Fitting an antibody to a blue copper domain

How does an antibody grip a surface made largely of loops, where greasy side chains, acidic groups and exposed backbone lie side by side? That is the problem posed by our target, a blue (type 1) copper domain-containing protein from an unclassified Mesorhizobium.

Here is the target: MSNTVTVEIRNFAFHPARAEINPGDKVIWRNHDHMGHSALRQREPLFDTGVLLSGESSLPITFDAESDNEGFEYFCEPHPQMKGTVVSKSDK

And here is the starting antibody Fv: VH: QVQLQQSGAELVRAGSSVKMSCKASGYSITLHAINWVKQRPGQGLEWIGYIDLKRKEISYNEKFKGKTTLTVDRSSSTAYMQLRSLTSEDAAVYFCARIRPKAINMFNTGLASWGQGTTLTVSS VL: DIQMTQTTSSLSASLGDRVTISCRASQDVSDNLNWYQQKPDGTVKLLIYYAEYLHSGVPSRFSGSGSGTDYSLTISNLEHEDIATYFCQQAYSKTATFGGGTKLEIK

Co-folded model of the target and the binder:
Amino acid sequence: MSNTVTVEIRNFAFHPARAEINPGDKVIWRNHDHMGHSALRQREPLFDTGVLLSGESSLPITFDAESDNEGFEYFCEPHPQMKGTVVSKSDK
Amino acid sequence: QVQLQQSGAELVRAGSSVKMSCKASGYSITLHAINWVKQRPGQGLEWIGYIDLKRKEISYNEKFKGKTTLTVDRSSSTAYMQLRSLTSEDAAVYFCARIRPKAINMFNTGLASWGQGTTLTVSS
Amino acid sequence: DIQMTQTTSSLSASLGDRVTISCRASQDVSDNLNWYQQKPDGTVKLLIYYAEYLHSGVPSRFSGSGSGTDYSLTISNLEHEDIATYFCQQAYSKTATFGGGTKLEIK
């Protein structure tokens, strides 16, 4: 059974900035700021939440692939200096 | 706070056209598609189409192609729907609604913010 | 087009009850299923998106479930403000379609 991890967007930052999950898990982004924010990755695996208005959550995004230790880096499209990472690893 | 404020009730003669408006506030109208939905008295909801400025795309339900034209005026943050060649079948309440954020290849992720509706009455 | 069927057109229940409203799609919609509430004054609000996720500000007594072709909206601890018509909507295909609605009345 997969888990769902929520990344909170607050004060122009992702919390956690480094989300650690297992392959098959889902991630939801939730925006608490007044400004619109997104989570966008332009390299494989591609994902894009779209711009979340204040109080909105994304659809769940499933991460089936494993990452390396650098993870799947992403950024906020309206604010490109806002960066985060999803690390997908089967550690057991 | 997202708000979609629709224009007032319309009484229009059969055979004529009508153009109704939907003014967006609380966000940039370019971010999320504006959808239009029809509700005839005592009936369910029927999707008309959307206009998506970010993706430069207009999509219509096949039933409404030729009947409707969707536009947006960015400077006034207002979406418009024009209905032409009105008949009694067009008498309904029409809603505009903002789509939830979606990825580029998705169609509809839910209509998160709705206008109050515009009632259209068609006279003979 | 994908047809959405809400077999129950109206339903009466008591305050505090738990009710379930069903929605069936003519084909698999892979959880691309939303629920809306229309109040008697005509106001429409999104309740549930992607079959099970609560839209911002929706009370937790609303929940969505189902998969494939069969979906349900459950309302626990009914309150007077829940008097409304409830619509499901598939978002799987390019042409979105709605169920016919289920009108909820409280006795």
């Amino acid at each position: 059974m997969s888990n769902t991890v929520t990344v909170e967007i607050r004060n122009f930052a992702f919390h956690p900035a480094r989300a650690e999950i297992n392959p098959g898990d889902k991630v939801i982004w939730r925006n608490h700021d007044h400004m619109g924010h997104s989570a966008l990755r332009q390299r494989e695996p591609l994902f894009d939440t779209g711009v979340l208005l204040s109080g909105e959550s994304s659809l769940p995004i499933t991460f089936d692939a494993e990452s390396d230790n650098e993870g799947f880096e992403y950024f906020c499209e309206p604010h490109p200096q806002m960066k985060g990472t999803v690390v997908s690893k089967s550690d057991k | 706070q997202v708000q979609l404020q629709q224009s007032g009730a319309e009484l229009v003669r059969a055979g004529s056209s009508v153009k109704m408006s939907c003014k967006a506030s609380g966000y940039s109208i370019t971010l999320h598609a504006i959808n239009w939905v029809k509700q005839r008295p005592g009936q369910g909801l029927e999707w008309i189409g959307y206009i998506d400025l970010k993706r430069k795309e207009i999509s219509y339900n096949e039933k409404f192609k030729g009947k409707t034209t969707l536009t947006v005026d960015r400077s006034s943050s207002t979406a418009y729907m024009q209905l032409r060649s009105l008949t009694s079948e067009d008498a309904a309440v029409y809603f505009c609604a903002r789509i939830r954020p979606k990825a580029i290849n998705m169609f509809n992720t839910g209509l998160a913010s709705w206008g109050q509706g515009t009632t259209l009455t068609v006279s003979s | 087009d994908i047809q959405m069927t809400q077999t129950t057109s109206s339903l009466s229940a008591s305050l505090g009850d738990r009710v379930t409203i069903s929605c069936r799609a003519s084909q698999d919609v892979s959880d691309n299923l939303n629920w809306y509430q229309q109040k008697p004054d005509g106001t429409v609000k999104l309740l549930i998106y992607y079959a099970e996720y609560l839209h911002s500000g929706v009370p937790s007594r609303f929940s969505g479930s189902g998969s494939g072709t069969d979906y349900s909206l459950t309302i626990s601890n009914l309150e007077h403000e829940d008097i409304a018509t409830y619509f499901c909507q598939q978002a799987y295909s390019k042409t979105a379609t709605f169920g016919g609605g289920t009108k909820l009345e409280i006795k």

Nothing here is measured at the bench; every structure and every effect comes from computation. Numbering runs sequentially along each chain, following no antibody scheme. Antibody residues are marked heavy or light, and the rest are the target's. Each mutant is made from, and compared with, the best design so far.

If the antibody undergoes heavy R98->F, its complex is predicted to form far less readily. This CDR-H3 arginine lies against L53 and makes a salt bridge with E56. Phenylalanine cannot pair with an acid, which may be the reason, though the mutant cannot be placed reliably on the target.

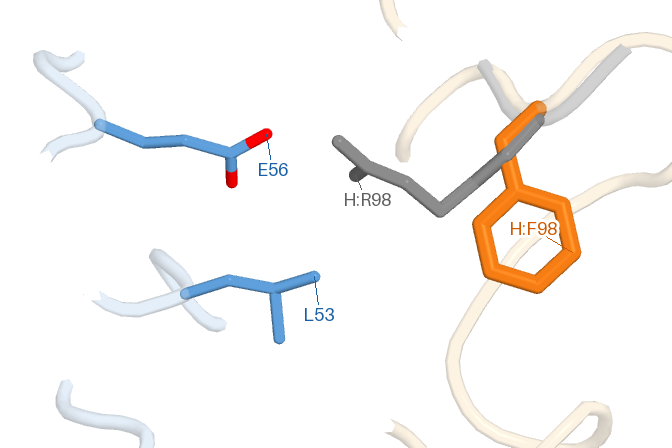
Heavy R98->F is laid onto the earlier pose, with the old side chain gray, the new one orange, and target L53 and E56 blue. Each close-up shows one of several predicted models, with close polar atoms joined by dashes; the text follows the consensus of the predictions, so the two can differ.

All told, the heavy R100->Q mutant is predicted to bind more strongly. This CDR-H3 position gives up its hydrogen bond to the S57 backbone, but two appear elsewhere, from light Y49 to the S58 backbone and from light Y53 to T4. Perhaps the smaller, neutral glutamine lets the light chain settle in. We carry it forward.

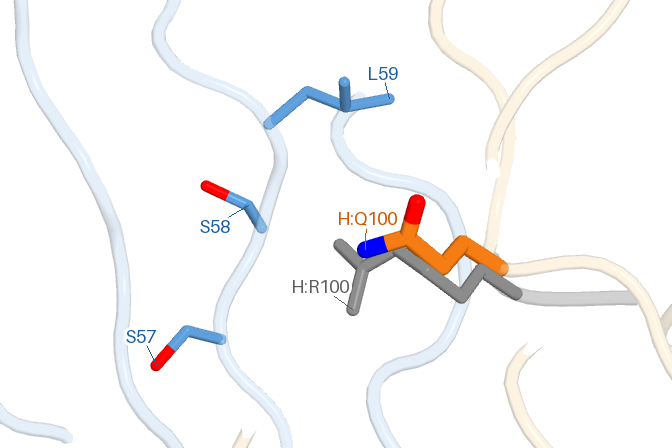
Heavy R100->Q is shown with target S57, S58 and L59.

The mutant heavy R55->Y is classed as neutral for predicted affinity. The CDR-H2 arginine has no steady partner, and tyrosine only grazes D48. Heavy I104 loses its contacts with F47 and D48, at no evident net cost. We keep the arginine.

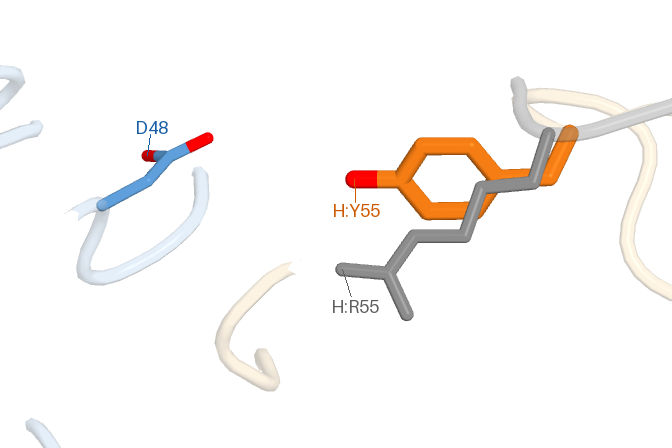
Heavy R55->Y is shown with target D48.

Between the best design so far and heavy Y27->V, the better predicted binder is the former, by far. This CDR-H1 tyrosine rests on L53, and valine may be too short to cover the leucine as well, though there is no trustworthy pose to check.

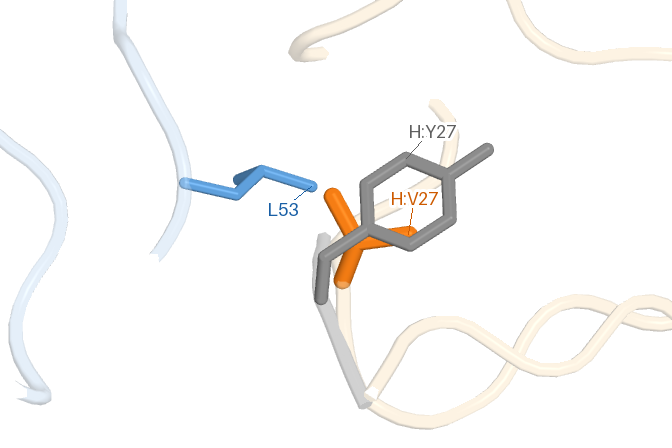
Heavy Y27->V is laid onto the earlier pose beside target L53.

If we make heavy T30->D, the complex is expected to form about as readily. Neither side chain holds onto the target from this CDR-H1 position, so the added charge seems to go unnoticed. Threonine stays.

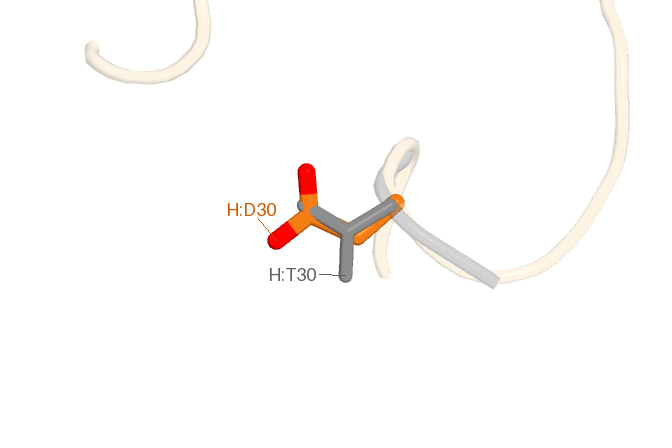
Heavy T30->D is shown with no target residue close enough to draw.

Overall, light Y50->A is predicted to bind more weakly. The CDR-L2 tyrosine spans L59 and P60, whereas alanine reaches only P60, presumably leaving more of this nonpolar patch uncovered.

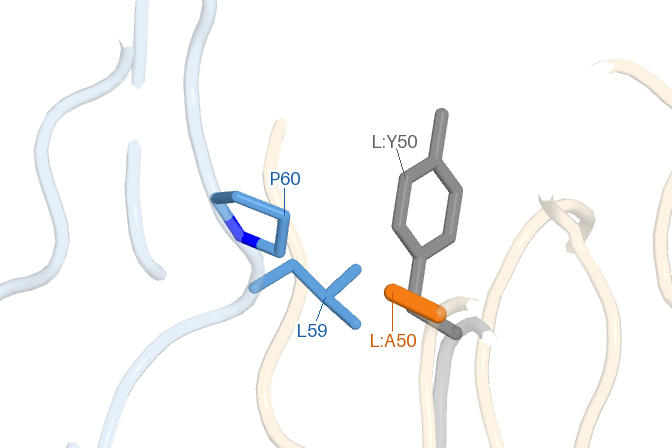
Light Y50->A is shown with target L59 and P60.

Heavy R98->L is classed as strongly affinity-reducing in the prediction, and it yields no dependable pose. Leucine could in principle pack against L53, but it cannot replace the salt bridge to E56. Two hydrophobic replacements now suggest that grease alone is not enough here.

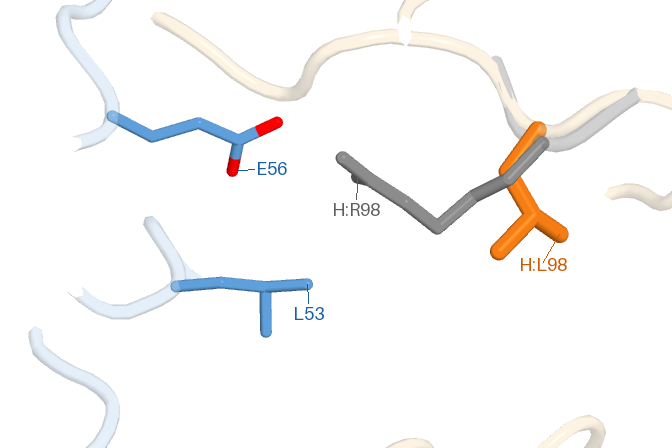
Heavy R98->L is laid onto the earlier pose beside target L53 and E56.

Compare the best design so far with a mutant carrying light Y50->F, Y53->N and S56->G, and the mutant is much the weaker predicted binder. In CDR-L2, light F50 keeps P60 but misses L59. Light N53 loses the hydrogen bond to T4 and only brushes I28 and P60, where tyrosine lies firmly. Light G56 loses serine's hydrogen bond to the G55 backbone. Any of these could contribute.

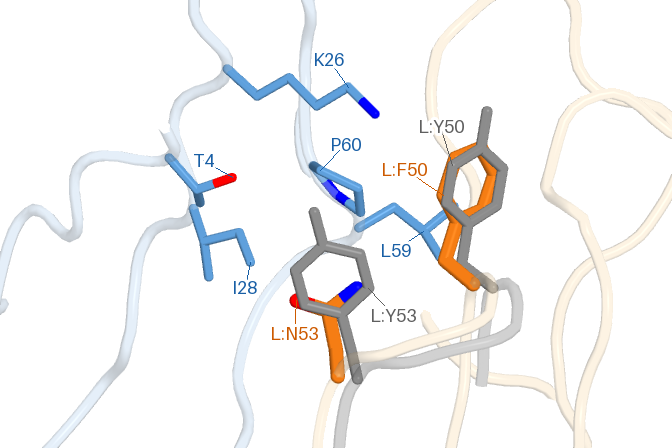
Light Y53->N and Y50->F are shown with target T4, K26, I28, L59 and P60.

With light Y50->L, the complex is predicted to form far less readily. Leucine keeps P60 but loses L59, and the hydrogen bonds from light Y49 and Y53 disappear too. It fares worse than alanine, so its branched shape may be unsettling the neighbours.

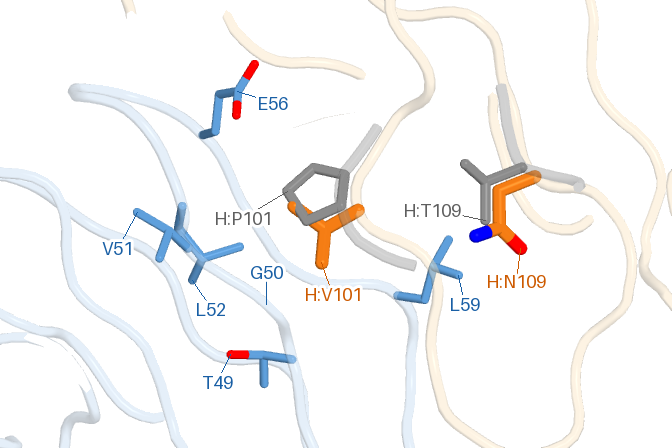
Heavy P101->V and T109->N are shown with target T49, G50, V51, L52, E56 and L59.



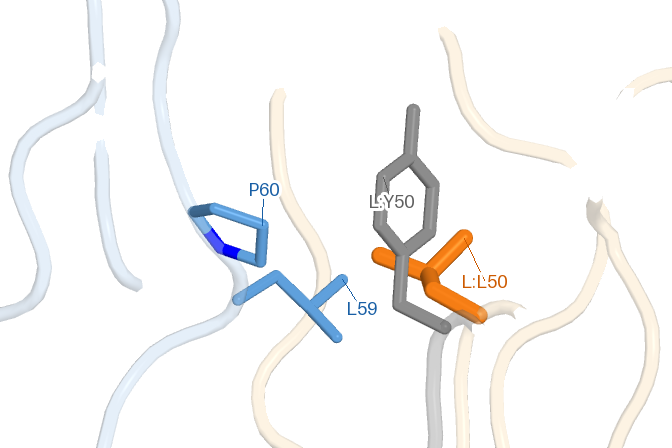
Light Y50->L is shown with target L59 and P60.

The mutant combining heavy I99->G, I104->F and T109->S is classed as affinity-enhancing in the prediction. Within CDR-H3, heavy 104 shifts from F47 and D48 to L46 and F47, a wholly hydrophobic pair that should suit an aromatic ring. Heavy S109 only skims L59, which threonine packs against, and heavy 99 has no steady contact before or after. The ring is a tempting explanation, but no mutant isolates it. All three mutations go forward.

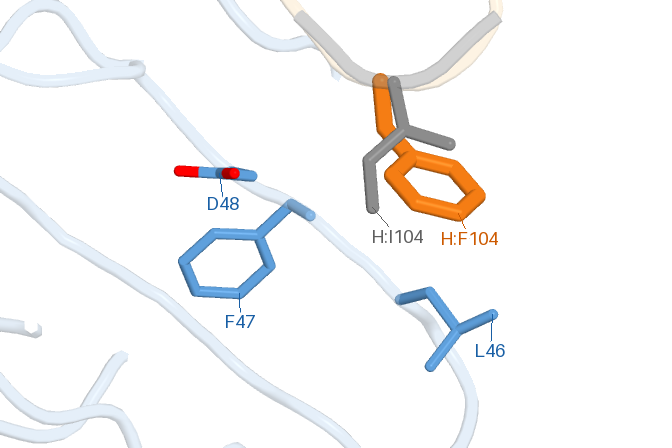
Heavy I104->F is shown with target L46, F47 and D48.

Between this new best design and a mutant with heavy R98->K, P101->G and S109->G, predicted binding greatly favors the former. The mutant has no reliable pose. It alters both the E56 salt bridge partner and the broadly packed proline, and two more glycines may leave CDR-H3 too floppy.

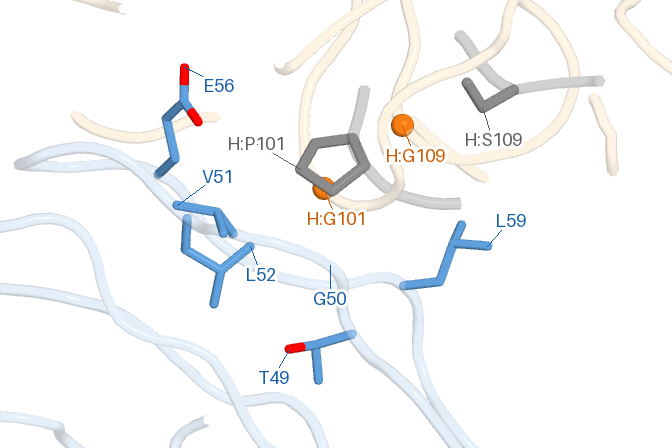
Heavy P101->G and S109->G are shown with target G50, V51, L52, E56 and L59.

If heavy A103->F joins light Y49->D and Y50->L, the complex is expected to form far less readily. Heavy F103 lies against L59, P60 and I61, where alanine makes only glancing contacts, and light L50 adds L59 to P60. But light D49, in the framework, loses the S58 backbone bond, and heavy P101 comes off V51, L52 and E56. New packing apparently fails to repay those losses.

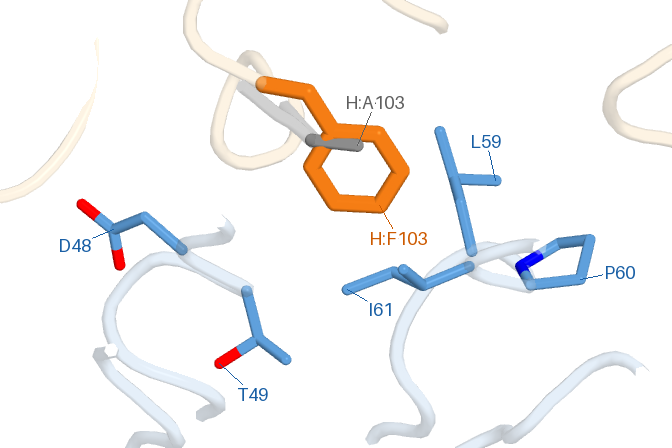
Heavy A103->F is shown with target D48, T49, L59, P60 and I61.

All told, light Y50->W is predicted to bind about the same. Tryptophan covers L59 as well as P60, the tyrosine's only partner at this stage, while heavy P101 loses L52. Another broad ring seems acceptable, but we keep tyrosine.

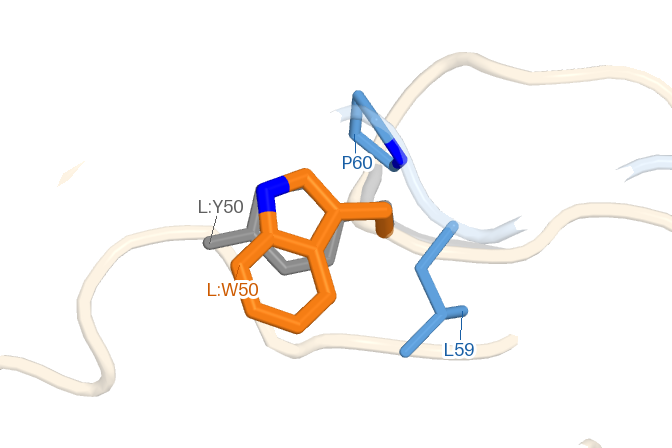
Light Y50->W is shown with target L59 and P60.

The mutant with heavy L31->A, Q100->S and P101->A is classed as sharply reducing predicted affinity. Heavy A31, in CDR-H1, lets go of V51, heavy S100 loses faint contacts with E56 and L59, and heavy A101 retains only G50. The light chain gains contacts with E56, S57 and L59 but loses T4. Shrinking these side chains probably strips too much cover from around V51.

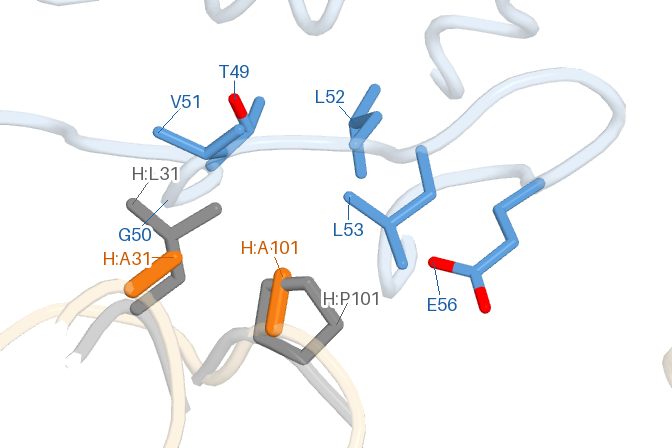
Heavy P101->A and L31->A are shown with target G50, V51, L52, L53 and E56.

Of the best design so far and a mutant with heavy K54->L, heavy R98->K and light Y53->R, the first is by far the better predicted binder. Heavy L54, in CDR-H2, touches E77 without the salt bridge. Heavy K98 hardly reaches L53 and misses E56, so positive charge alone may not reproduce arginine's fit. Light R53 keeps P60 but trades T4 and I28 for L59. CDR-H3 also loses packing, and new salt bridges from heavy R55 to D48 and E77 do not rescue the combination.

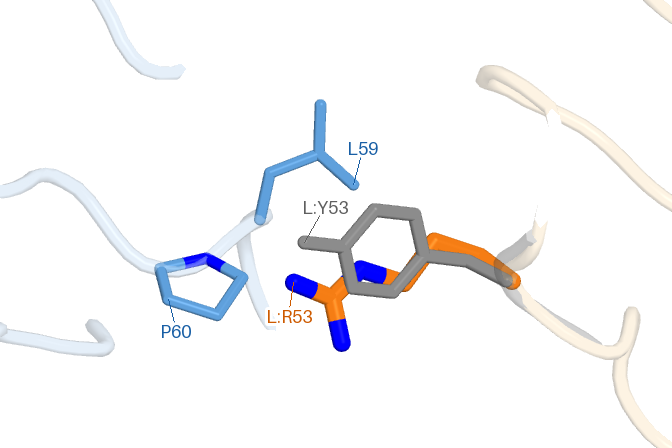
Light Y53->R is shown with target L59 and P60, the old binder laid onto the new pose.

With heavy Y27->V, heavy K54->R and light S56->D, the complex is predicted to form less readily. Heavy V27 still touches L53, but heavy R98 no longer does. Heavy R54 preserves the E77 salt bridge, and light D56 exchanges the G55 bond for hydrogen bonds to S57 and contact with E56. Valine is the natural suspect, given its earlier result, though the drop is smaller here.

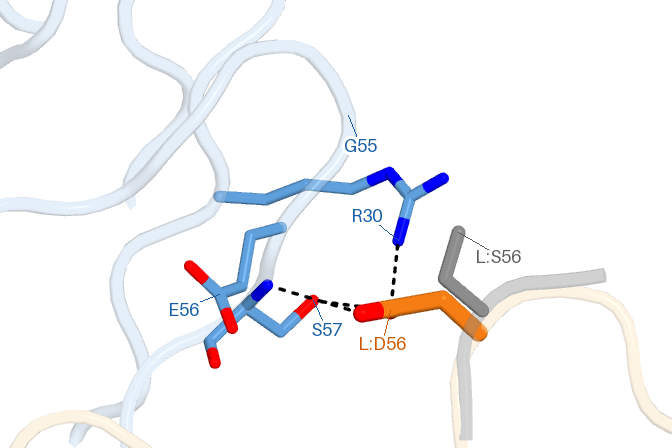
Light S56->D is shown with target R30, G55, E56 and S57.

On balance, light Y49->M is predicted to bind more weakly. Methionine keeps L59 and adds S57, but it has no hydroxyl to offer the S58 backbone, which plausibly explains the decline. Heavy P101 also slips off E56.

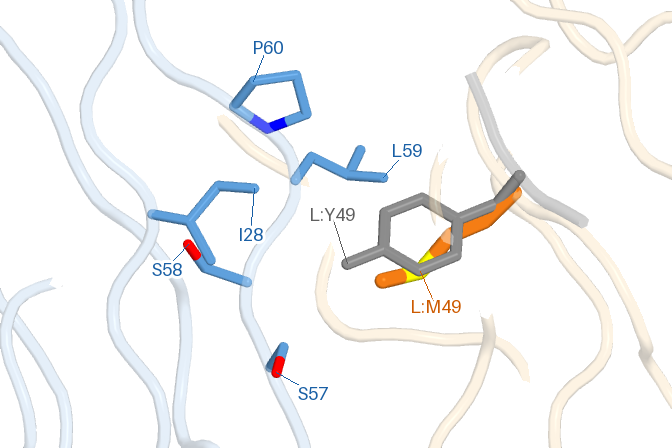
Light Y49->M is shown with target I28, S57, S58, L59 and P60.

The best design overall carries heavy I99->G, R100->Q, I104->F and T109->S. Its modelled interface is confident, and it is predicted to bind far better than the start.

Here is its sequence: VH: QVQLQQSGAELVRAGSSVKMSCKASGYSITLHAINWVKQRPGQGLEWIGYIDLKRKEISYNEKFKGKTTLTVDRSSSTAYMQLRSLTSEDAAVYFCARGQPKAFNMFNSGLASWGQGTTLTVSS VL: DIQMTQTTSSLSASLGDRVTISCRASQDVSDNLNWYQQKPDGTVKLLIYYAEYLHSGVPSRFSGSGSGTDYSLTISNLEHEDIATYFCQQAYSKTATFGGGTKLEIK

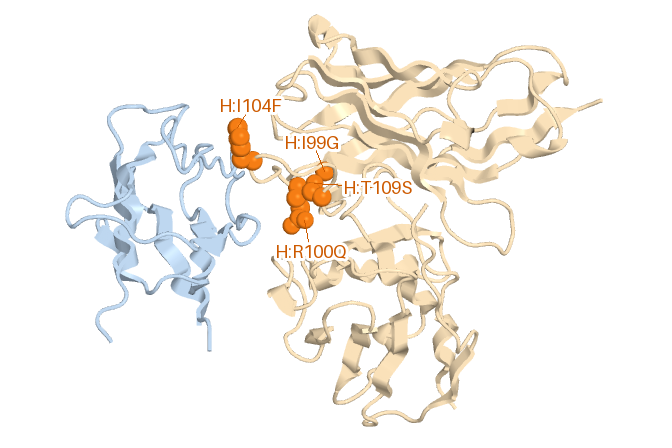
The final complex has the target in pale blue and the antibody in pale orange, with side chains that differ from the start as orange spheres.

One mutant still needs telling, and it belongs just before the lone light Y50->L, on the design carrying only heavy R100->Q. Taken together, heavy P101->V, heavy T109->N and light A91->G are predicted to bind far more weakly, and none is kept. The CDR-H3 proline covers G50, V51, L52 and E56, whereas valine gains T49 but loses V51 and E56. Heavy 109 still meets L59, and light 91, in CDR-L3, has no steady contact either way. Losing proline's rigid ring is a likely cause, though it is not isolated.

So what does this target want? The predictions favor close cover of V51, L52 and L53, supplied by tyrosine at heavy 27, leucine at heavy 31 and proline at heavy 101, with heavy H32 bonding to the V51 backbone. They favor arginine at heavy 98, reaching both L53 and E56, and the best design keeps a positive charge at heavy 54 facing E77. Glutamine is preferred to arginine at heavy 100, and phenylalanine at heavy 104 does well alongside glycine at heavy 99 and serine at heavy 109.

On the light chain, the predictions favor aromatic rings around L59 and P60: hydrogen-bonding tyrosines at light 49 and 53, and tyrosine or tryptophan at light 50. They argue against replacing those rings with small or aliphatic side chains, removing the heavy 98 salt bridge, or gaining new contacts at the expense of the packing around heavy P101.